The target is a MoaF-like domain-containing protein from Enterococcaceae.

Target sequence: MKSNPFEGKSAEIKFDSGLQFRIDFLPDNQLRWTSIREEDAGATDVESIHFEEYPGGIYSIDWVEESGLCVSYTVDVPNNYVKSFMTFTDENYRGGRRPFTHEGPFHFITENS

Starting minibinder sequence: MKEFLKYLKERPEYSLLELYVIGQIFILENNLTEKEEAFFKEEFKHVIEVGKKHAAARKAARQ

Predicted structure:
Amino acid sequence: MKSNPFEGKSAEIKFDSGLQFRIDFLPDNQLRWTSIREEDAGATDVESIHFEEYPGGIYSIDWVEESGLCVSYTVDVPNNYVKSFMTFTDENYRGGRRPFTHEGPFHFITENS
Amino acid sequence: MKEFLKYLKERPEYSLLELYVIGQIFILENNLTEKEEAFFKEEFKHVIEVGKKHAAARKAARQ
């Protein structure tokens, strides 16, 4: 499996929904997300991702969690921005999946560790 | 609000990320007052703790 250029880097995302995450890009096409909102308990998990690079510094990062939550990030590195499309369980929606989108600033973290 | 929180606690299949997303969507979509939002956030901590237990159980049983 080809490693992605984000491997070994970390980023912070502040979505317009109010959700905020730290993303650590790990070997073997994995990432660890950590909720960093002021009120949170530091909830975190590791996901296996599909990673794709597109012209112009645009990337897609996709995964499906154990619950079936589907997440697709479109990251625009030159503009420090990410858009997220996801579906989660809701029996009142077509196919039992409710779509949701949010977007916001995406910045790599310059860490010394 | 109470029924929604109970529903989430009774659904062991939700991931932690999914719970955080669903909780924030509820706040945004229901135009809660400051008091309602504070109450929801405090009660939602219990949803998260239950969700952590469910996630740990799923991980242990995943084989």

All structures described here, and all gains, losses and neutral effects, are computational estimates rather than measurements.

## Variant 1: E18T

E18T shortens Glu18 in helix 2 of the starting binder, which has no reliable modelled position on the target and thus no assignable contacts. The mutation is predicted to be neutral for binding and is not kept. Thr18 forms a hydrogen bond to target Glu65, apparently too little to matter alone.

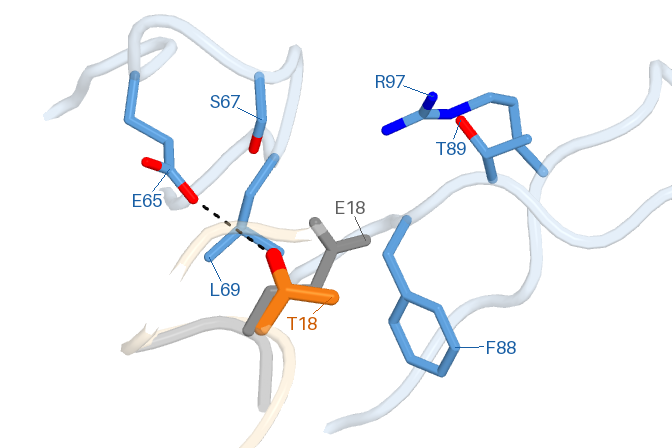
E18T, with the old side chain in gray, the new one in orange, and target residues including Glu65, Ser67 and Leu69 in blue. The close-ups each come from a single predicted structure, whose polar contacts are dashed; some don't hold up in repeat predictions, and the text doesn't count them.

## Variant 2: K41R

K41R exchanges one positive side chain for another in helix 3, where the contacts of Lys41 are likewise undefined. In the model, this variant looks like neither a better nor a worse binder than the start, so Lys41 stays. The complex remains uncertain with arginine.

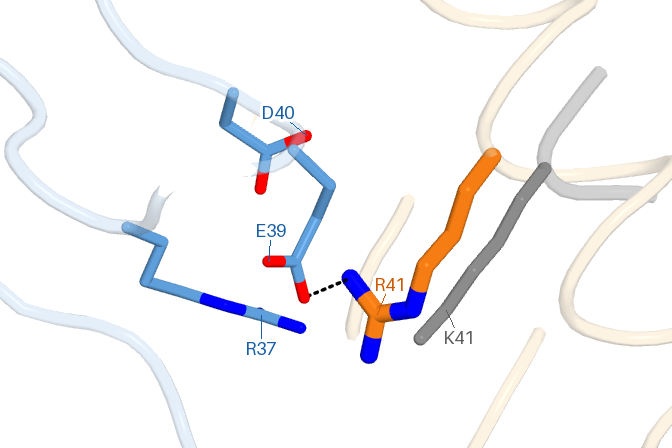
K41R beside target Arg37, Glu39 and Asp40.

## Variant 3: L28Q

L28Q puts a polar amide in place of Leu28, a helix 2 residue with no established partners. After this mutation, the predicted affinity is about the same, and leucine is retained. The binder still has no dependable placement from which to judge the glutamine.

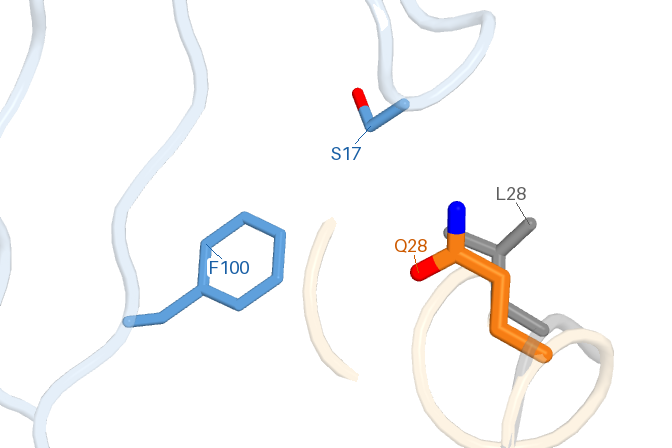
L28Q with target Ser17 and Phe100.

## Variant 4: E13N

E13N removes the charge of Glu13, a binder loop residue whose contacts are unresolved. It likely leaves complex formation unaffected and is not carried forward. Asn13 only grazes target Ser67, which suggests a peripheral position.

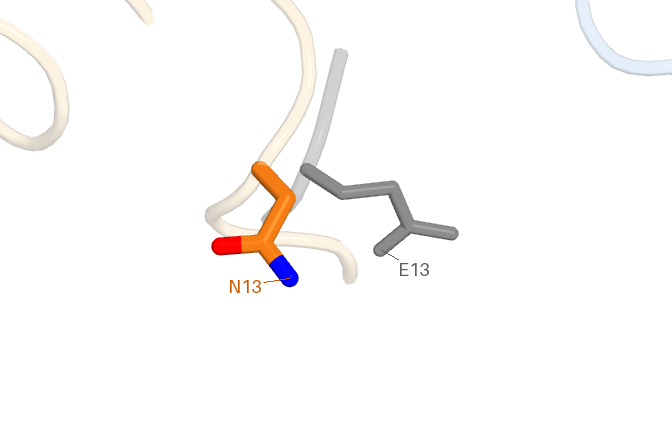
E13N, with no target residue near enough to be drawn.

## Variant 5: L17H

L17H replaces Leu17 in helix 2, also without defined contacts, with a more polar ring. In silico, the variant's affinity is on par with that of the start, which remains the best design so far. Neither design docks convincingly, so the comparison says little about what this position prefers.

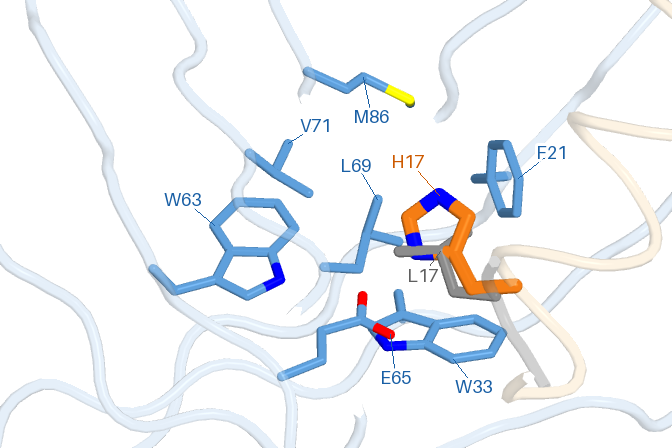
L17H among target Phe21, Trp33, Trp63, Glu65 and Leu69.

## Variant 6: I25Y

I25Y introduces a phenol ring in helix 2, where the partners of Ile25 cannot be assigned. With this mutation, the binder is expected to bind more tightly, and the variant becomes the best design so far. The complex is now well defined, with Tyr25 lying against target Phe88, Arg98 and Phe100 and hydrogen bonding to Arg98. Aromatic packing combined with a directional polar bond probably anchors the helix.

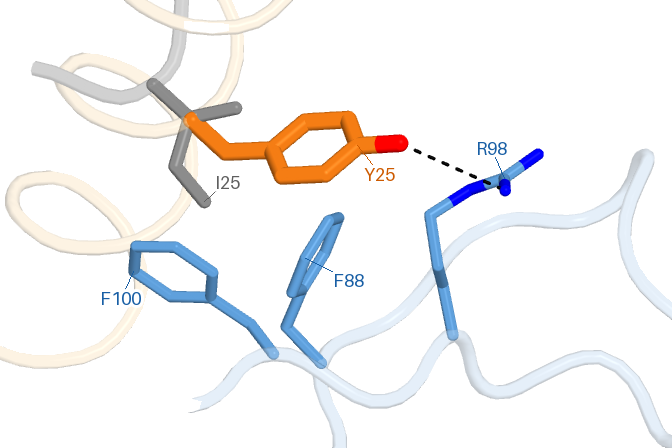
I25Y with target Phe88, Arg98 and Phe100.

## Variant 7: L17E

L17E places a carboxylate at binder Leu17, which in the Tyr25 design nestles among target Phe21, Trp33, Trp63, Glu65 and Leu69. The mutation is predicted to be unfavorable for binding and is dropped. The binder loses its defined placement, plausibly because burying a negative charge in a largely aromatic pocket, next to Glu65, is costly. Histidine may have seemed harmless here only because the start had no settled interface to lose.

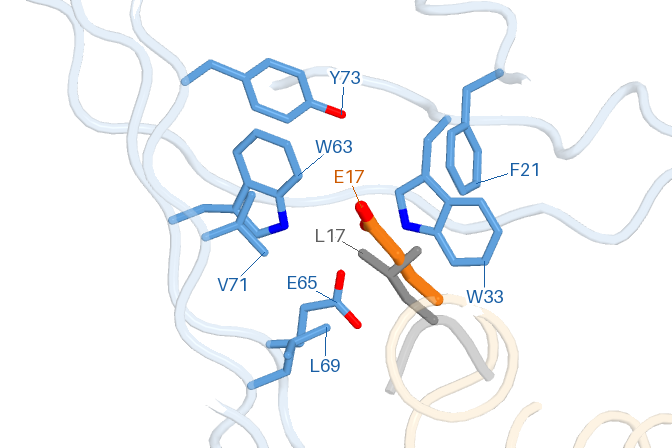
L17E among target Phe21, Trp33, Trp63, Glu65 and Leu69.

## Variant 8: Q24W

Q24W enlarges Gln24 of helix 2, which touches target Ser17 and Leu19 and hydrogen bonds to the Ser17 backbone and to Arg37. The modelled variant looks like a worse binder than the best design so far, and Gln24 stays. No reliable complex emerges. The rigid indole probably fits poorly and cannot reproduce an amide's paired donor and acceptor roles.

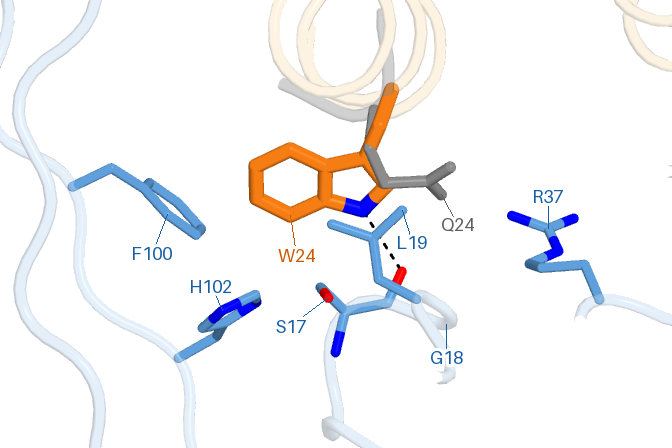
Q24W near target Ser17, Leu19, Arg37 and Phe100.

## Variant 9: Y7E

Y7E alters Tyr7 in helix 1, which makes only glancing contact with target Glu91. After the mutation, the computed affinity is essentially unchanged, and tyrosine is retained. Glu7 has no persistent partner on the target, consistent with a position outside the main interface.

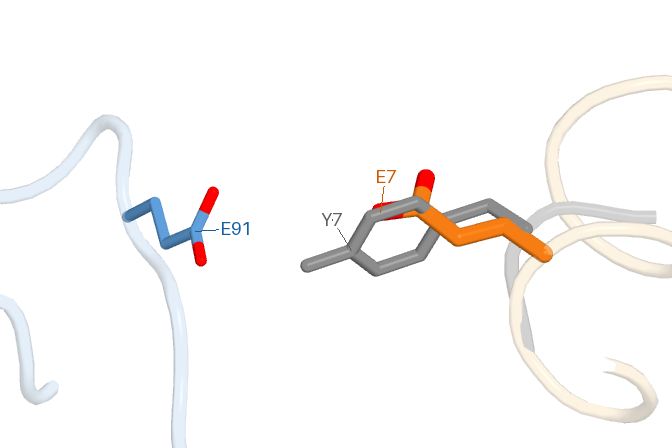
Y7E with target Glu91.

## Variant 10: E18P

E18P puts proline into helix 2. In the best design so far, Glu18 hydrogen bonds to target Ser67 and Thr89, rests against Leu69 and Phe88, and forms a salt bridge with Arg97. The mutation likely disfavors complex formation strongly and is discarded. The binder no longer settles on the target. Proline gives up the polar bonds and lacks a backbone amide hydrogen, so it may also distort this part of the helix; the neutral threonine variant, made before the complex was defined, cannot separate these effects.

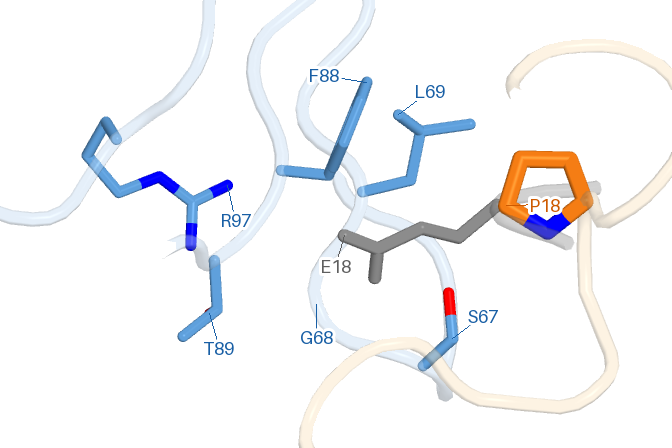
E18P near target Ser67, Leu69, Phe88, Thr89 and Arg97.

## Variant 11: I22Y

I22Y substitutes an aromatic ring for Ile22, a helix 2 residue that leans on target Phe88. In silico, affinity declines relative to the best design so far, and the mutation is not kept. The docking becomes uncertain, leaving no contacts to explain the decline, although a broad, rigid ring may be hard to accommodate here.

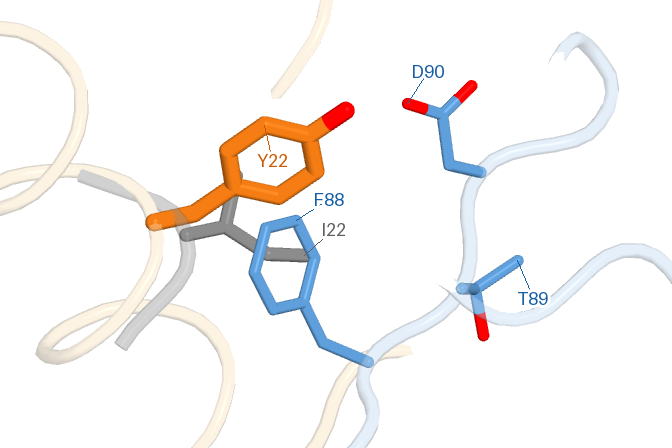
I22Y with target Phe88, Thr89 and Asp90.

## Variant 12: I22R

I22R replaces the same isoleucine, next to target Phe88, with a long, positively charged side chain. With I22R, the binder is expected to bind more tightly, and the mutation joins I25Y in the best design so far. Arg22 keeps the Phe88 contact and hydrogen bonds to both the backbone and side chain of target Thr89. Its flexible stem seems to preserve packing while its tip reaches polar partners. Nearby, binder Glu18 gives up its contacts with Phe88 and the Thr89 backbone, while the backbone of binder Ser15 gains a bond to target Ser67.

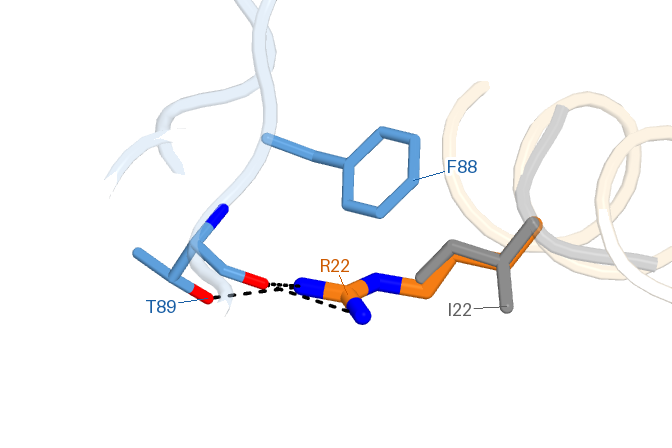
I22R with target Phe88 and Thr89.

## Variant 13: Y20I

Y20I shrinks Tyr20 in helix 2, which contacts target Leu19, Trp33, Ser35, Asp40 and Ala43 and hydrogen bonds to the Asp40 backbone. The mutation is predicted to be highly favorable for binding and is carried forward. Ile20 touches only Leu19, Trp33 and Asp40, but binder Leu16 now reaches target Ala43, and binder Lys41 meets target Glu39. A compact hydrophobic side chain may let the surrounding helices seat better, outweighing the lost contacts.

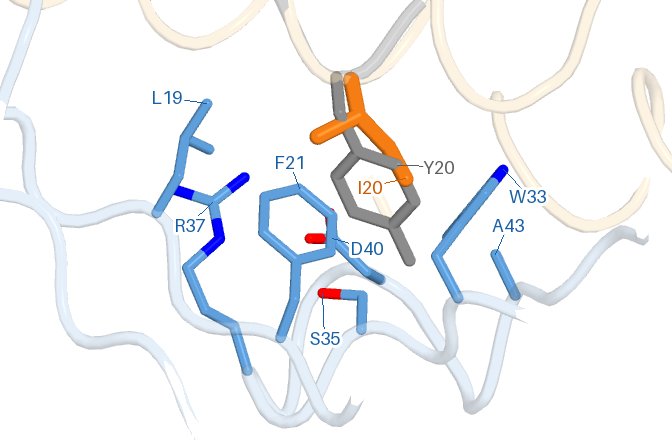
Y20I among target Leu19, Trp33, Ser35, Asp40 and Ala43.

## Variant 14: I20R

I20R brings a charge to the spot where binder Ile20 meets target Leu19, Trp33 and Asp40. In the model, this variant looks like a far worse binder than the best design so far, so isoleucine stays. Arg20 forms a salt bridge with Asp40 but loses Trp33, and binder Gln24 loses its bond to target Arg37, which now lies close to the like-charged binder Lys41. The new ion pair apparently cannot repay the lost hydrophobic packing and the disturbance around it.

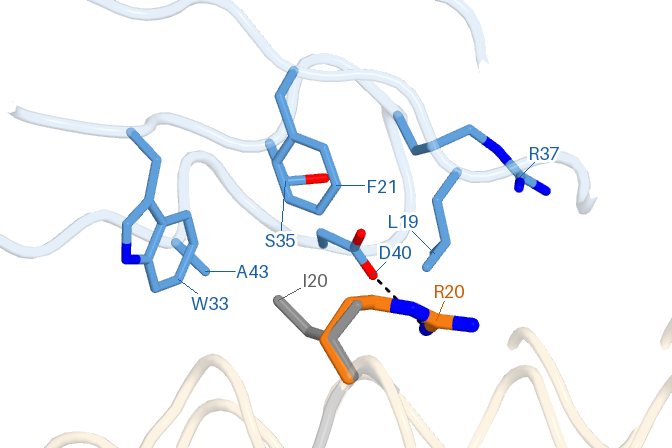
I20R among target Leu19, Trp33, Arg37 and Asp40.

## Variant 15: Y25F

Y25F removes the hydroxyl from binder Tyr25, which sits against target Phe88, Arg98 and Phe100 and hydrogen bonds to Arg98. After this mutation, the predicted affinity is lower, and tyrosine is retained. Phe25 still touches Arg98 and Phe100 but loses the hydrogen bond and the Phe88 contact, and a new salt bridge from binder Glu29 to Arg98 does not compensate. The hydroxyl probably helps hold the ring in position.

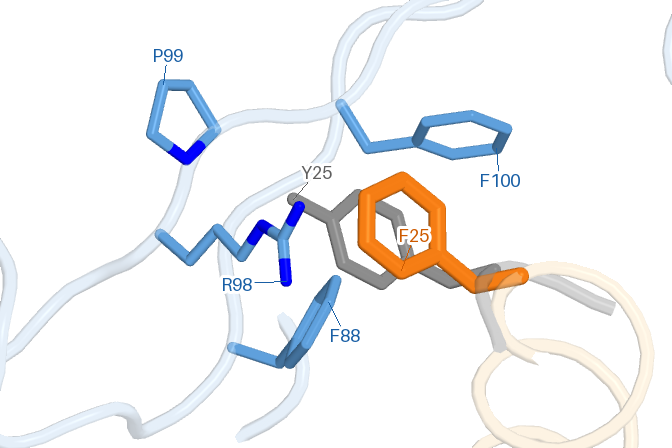
Y25F with target Phe88, Arg98, Pro99 and Phe100.

## Variant 16: Q24D

Q24D puts a shorter, acidic residue in place of binder Gln24, which touches target Leu19 and bonds to Arg37 and the Ser17 backbone. It likely disfavors complex formation and is not adopted. Asp24 forms a salt bridge with Arg37 and bonds to the Ser17 side chain instead of its backbone. Together with the tryptophan result, this suggests that the site suits glutamine's reach and its ability both to donate and to accept hydrogen bonds.

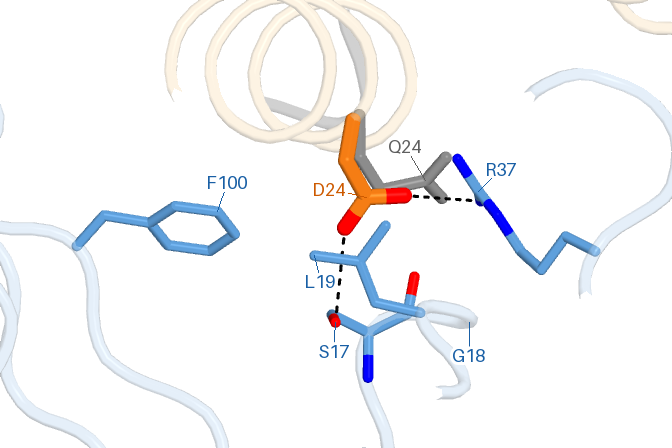
Q24D near target Ser17, Leu19 and Arg37.

## Variant 17: E49Q

E49Q neutralizes Glu49 in helix 3, which just brushes target Ala41. In silico, the variant's affinity matches that of the best design so far, which stays unchanged. Gln49 makes the same marginal contact, so charge here appears to matter little.

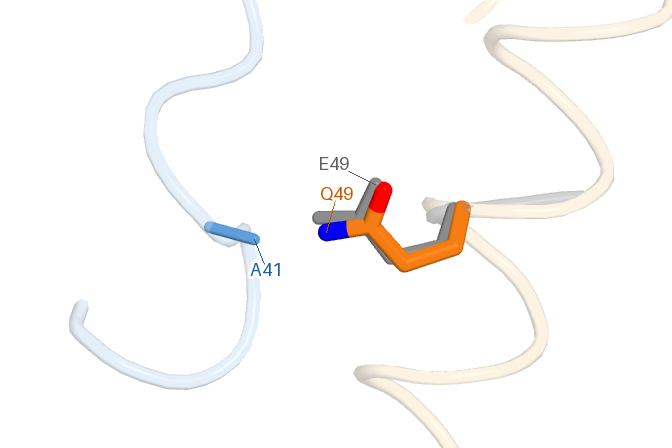
E49Q with target Ala41.

## Variant 18: S15R

S15R lengthens Ser15, in the loop just before helix 2, which lies against target Glu65 and hydrogen bonds to Glu65 and Ser67. With this mutation, the binder is expected to bind much less tightly, and serine is retained. The model finds no trustworthy arrangement of the complex. Although arginine complements the charge of Glu65, it is probably too large for the close bonding that serine allows.

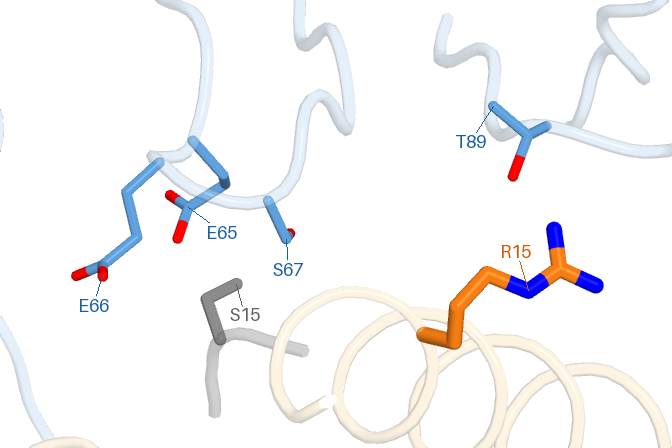
S15R laid onto the earlier design's pose, with target Glu65, Glu66, Ser67 and Thr89.

## Variant 19: I20M

I20M swaps binder Ile20, in contact with target Leu19, Trp33 and Asp40, for a longer, unbranched hydrophobic residue. The mutation is predicted to be unfavorable for binding and is not kept. Met20 adds contacts with target Phe21 and Ser35, yet binder Leu16 loses target Ala43. That contact is also absent with tyrosine or arginine at position 20, suggesting that longer side chains interfere with the seating of the helix.

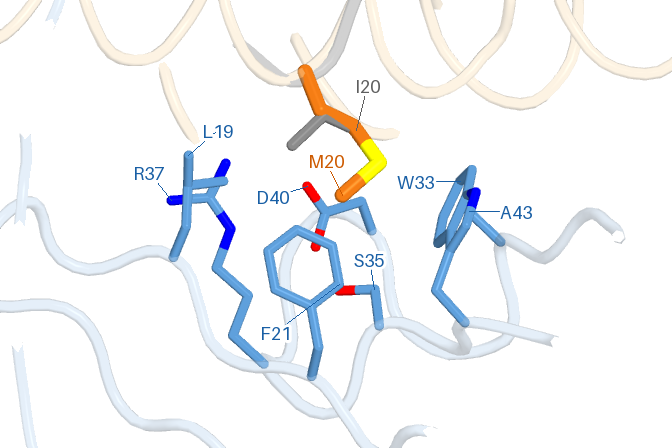
I20M among target Leu19, Phe21, Trp33, Ser35, Asp40 and Ala43.

## The final design and the target's preferences

The best design overall carries Y20I, I22R and I25Y. It has a confidently modelled interface and is predicted to bind far better than the start.

Final sequence: MKEFLKYLKERPEYSLLELIVRGQYFILENNLTEKEEAFFKEEFKHVIEVGKKHAAARKAARQ

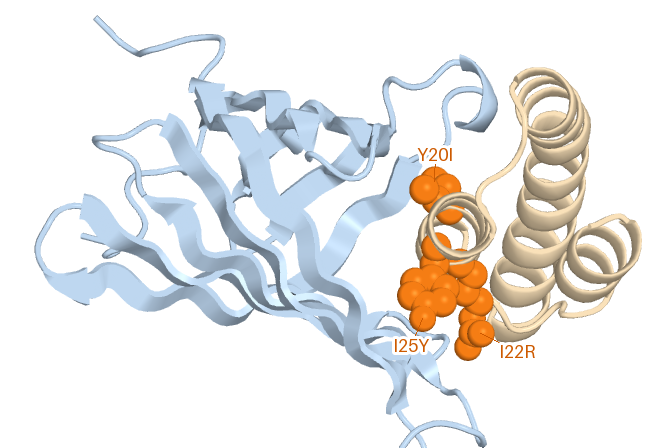
The whole final complex, with the target in pale blue, the binder in pale orange, and side chains that differ from the start as orange spheres.

The predictions favor an interface carried by binder helix 2 and the loop before it. Its hydrophobic center uses Leu17 in the pocket lined by target Phe21, Trp33 and Trp63, and a compact, branched Ile20 against target Leu19 and Trp33. Binder Val21, which is not varied, adjoins them on target Leu69, Met86, Phe88 and Phe100.

Around this center, the favored binder residues make well-placed hydrogen bonds: a small Ser15 to target Glu65 and Ser67, Glu18 to target Ser67, a flexible Arg22 to target Thr89, the Gln24 amide to target Ser17 and Arg37, and an aromatic Tyr25 to target Arg98. In helix 3, Lys41 and Lys45 pair with target Glu39 and Glu38, and binder Arg58 and Arg62 with target Glu66, although no variant establishes what these salt bridges contribute. Peripheral positions 7 and 49 tolerate the mutations tried.

The predictions disfavor a negative charge at binder position 17, proline at 18, long or bulky side chains at 15 and 20, tyrosine at 22, tryptophan or aspartate at 24, and loss of the hydroxyl at 25. They favor side chains whose size and bonding geometry match the site, even over alternatives that add contacts or a salt bridge.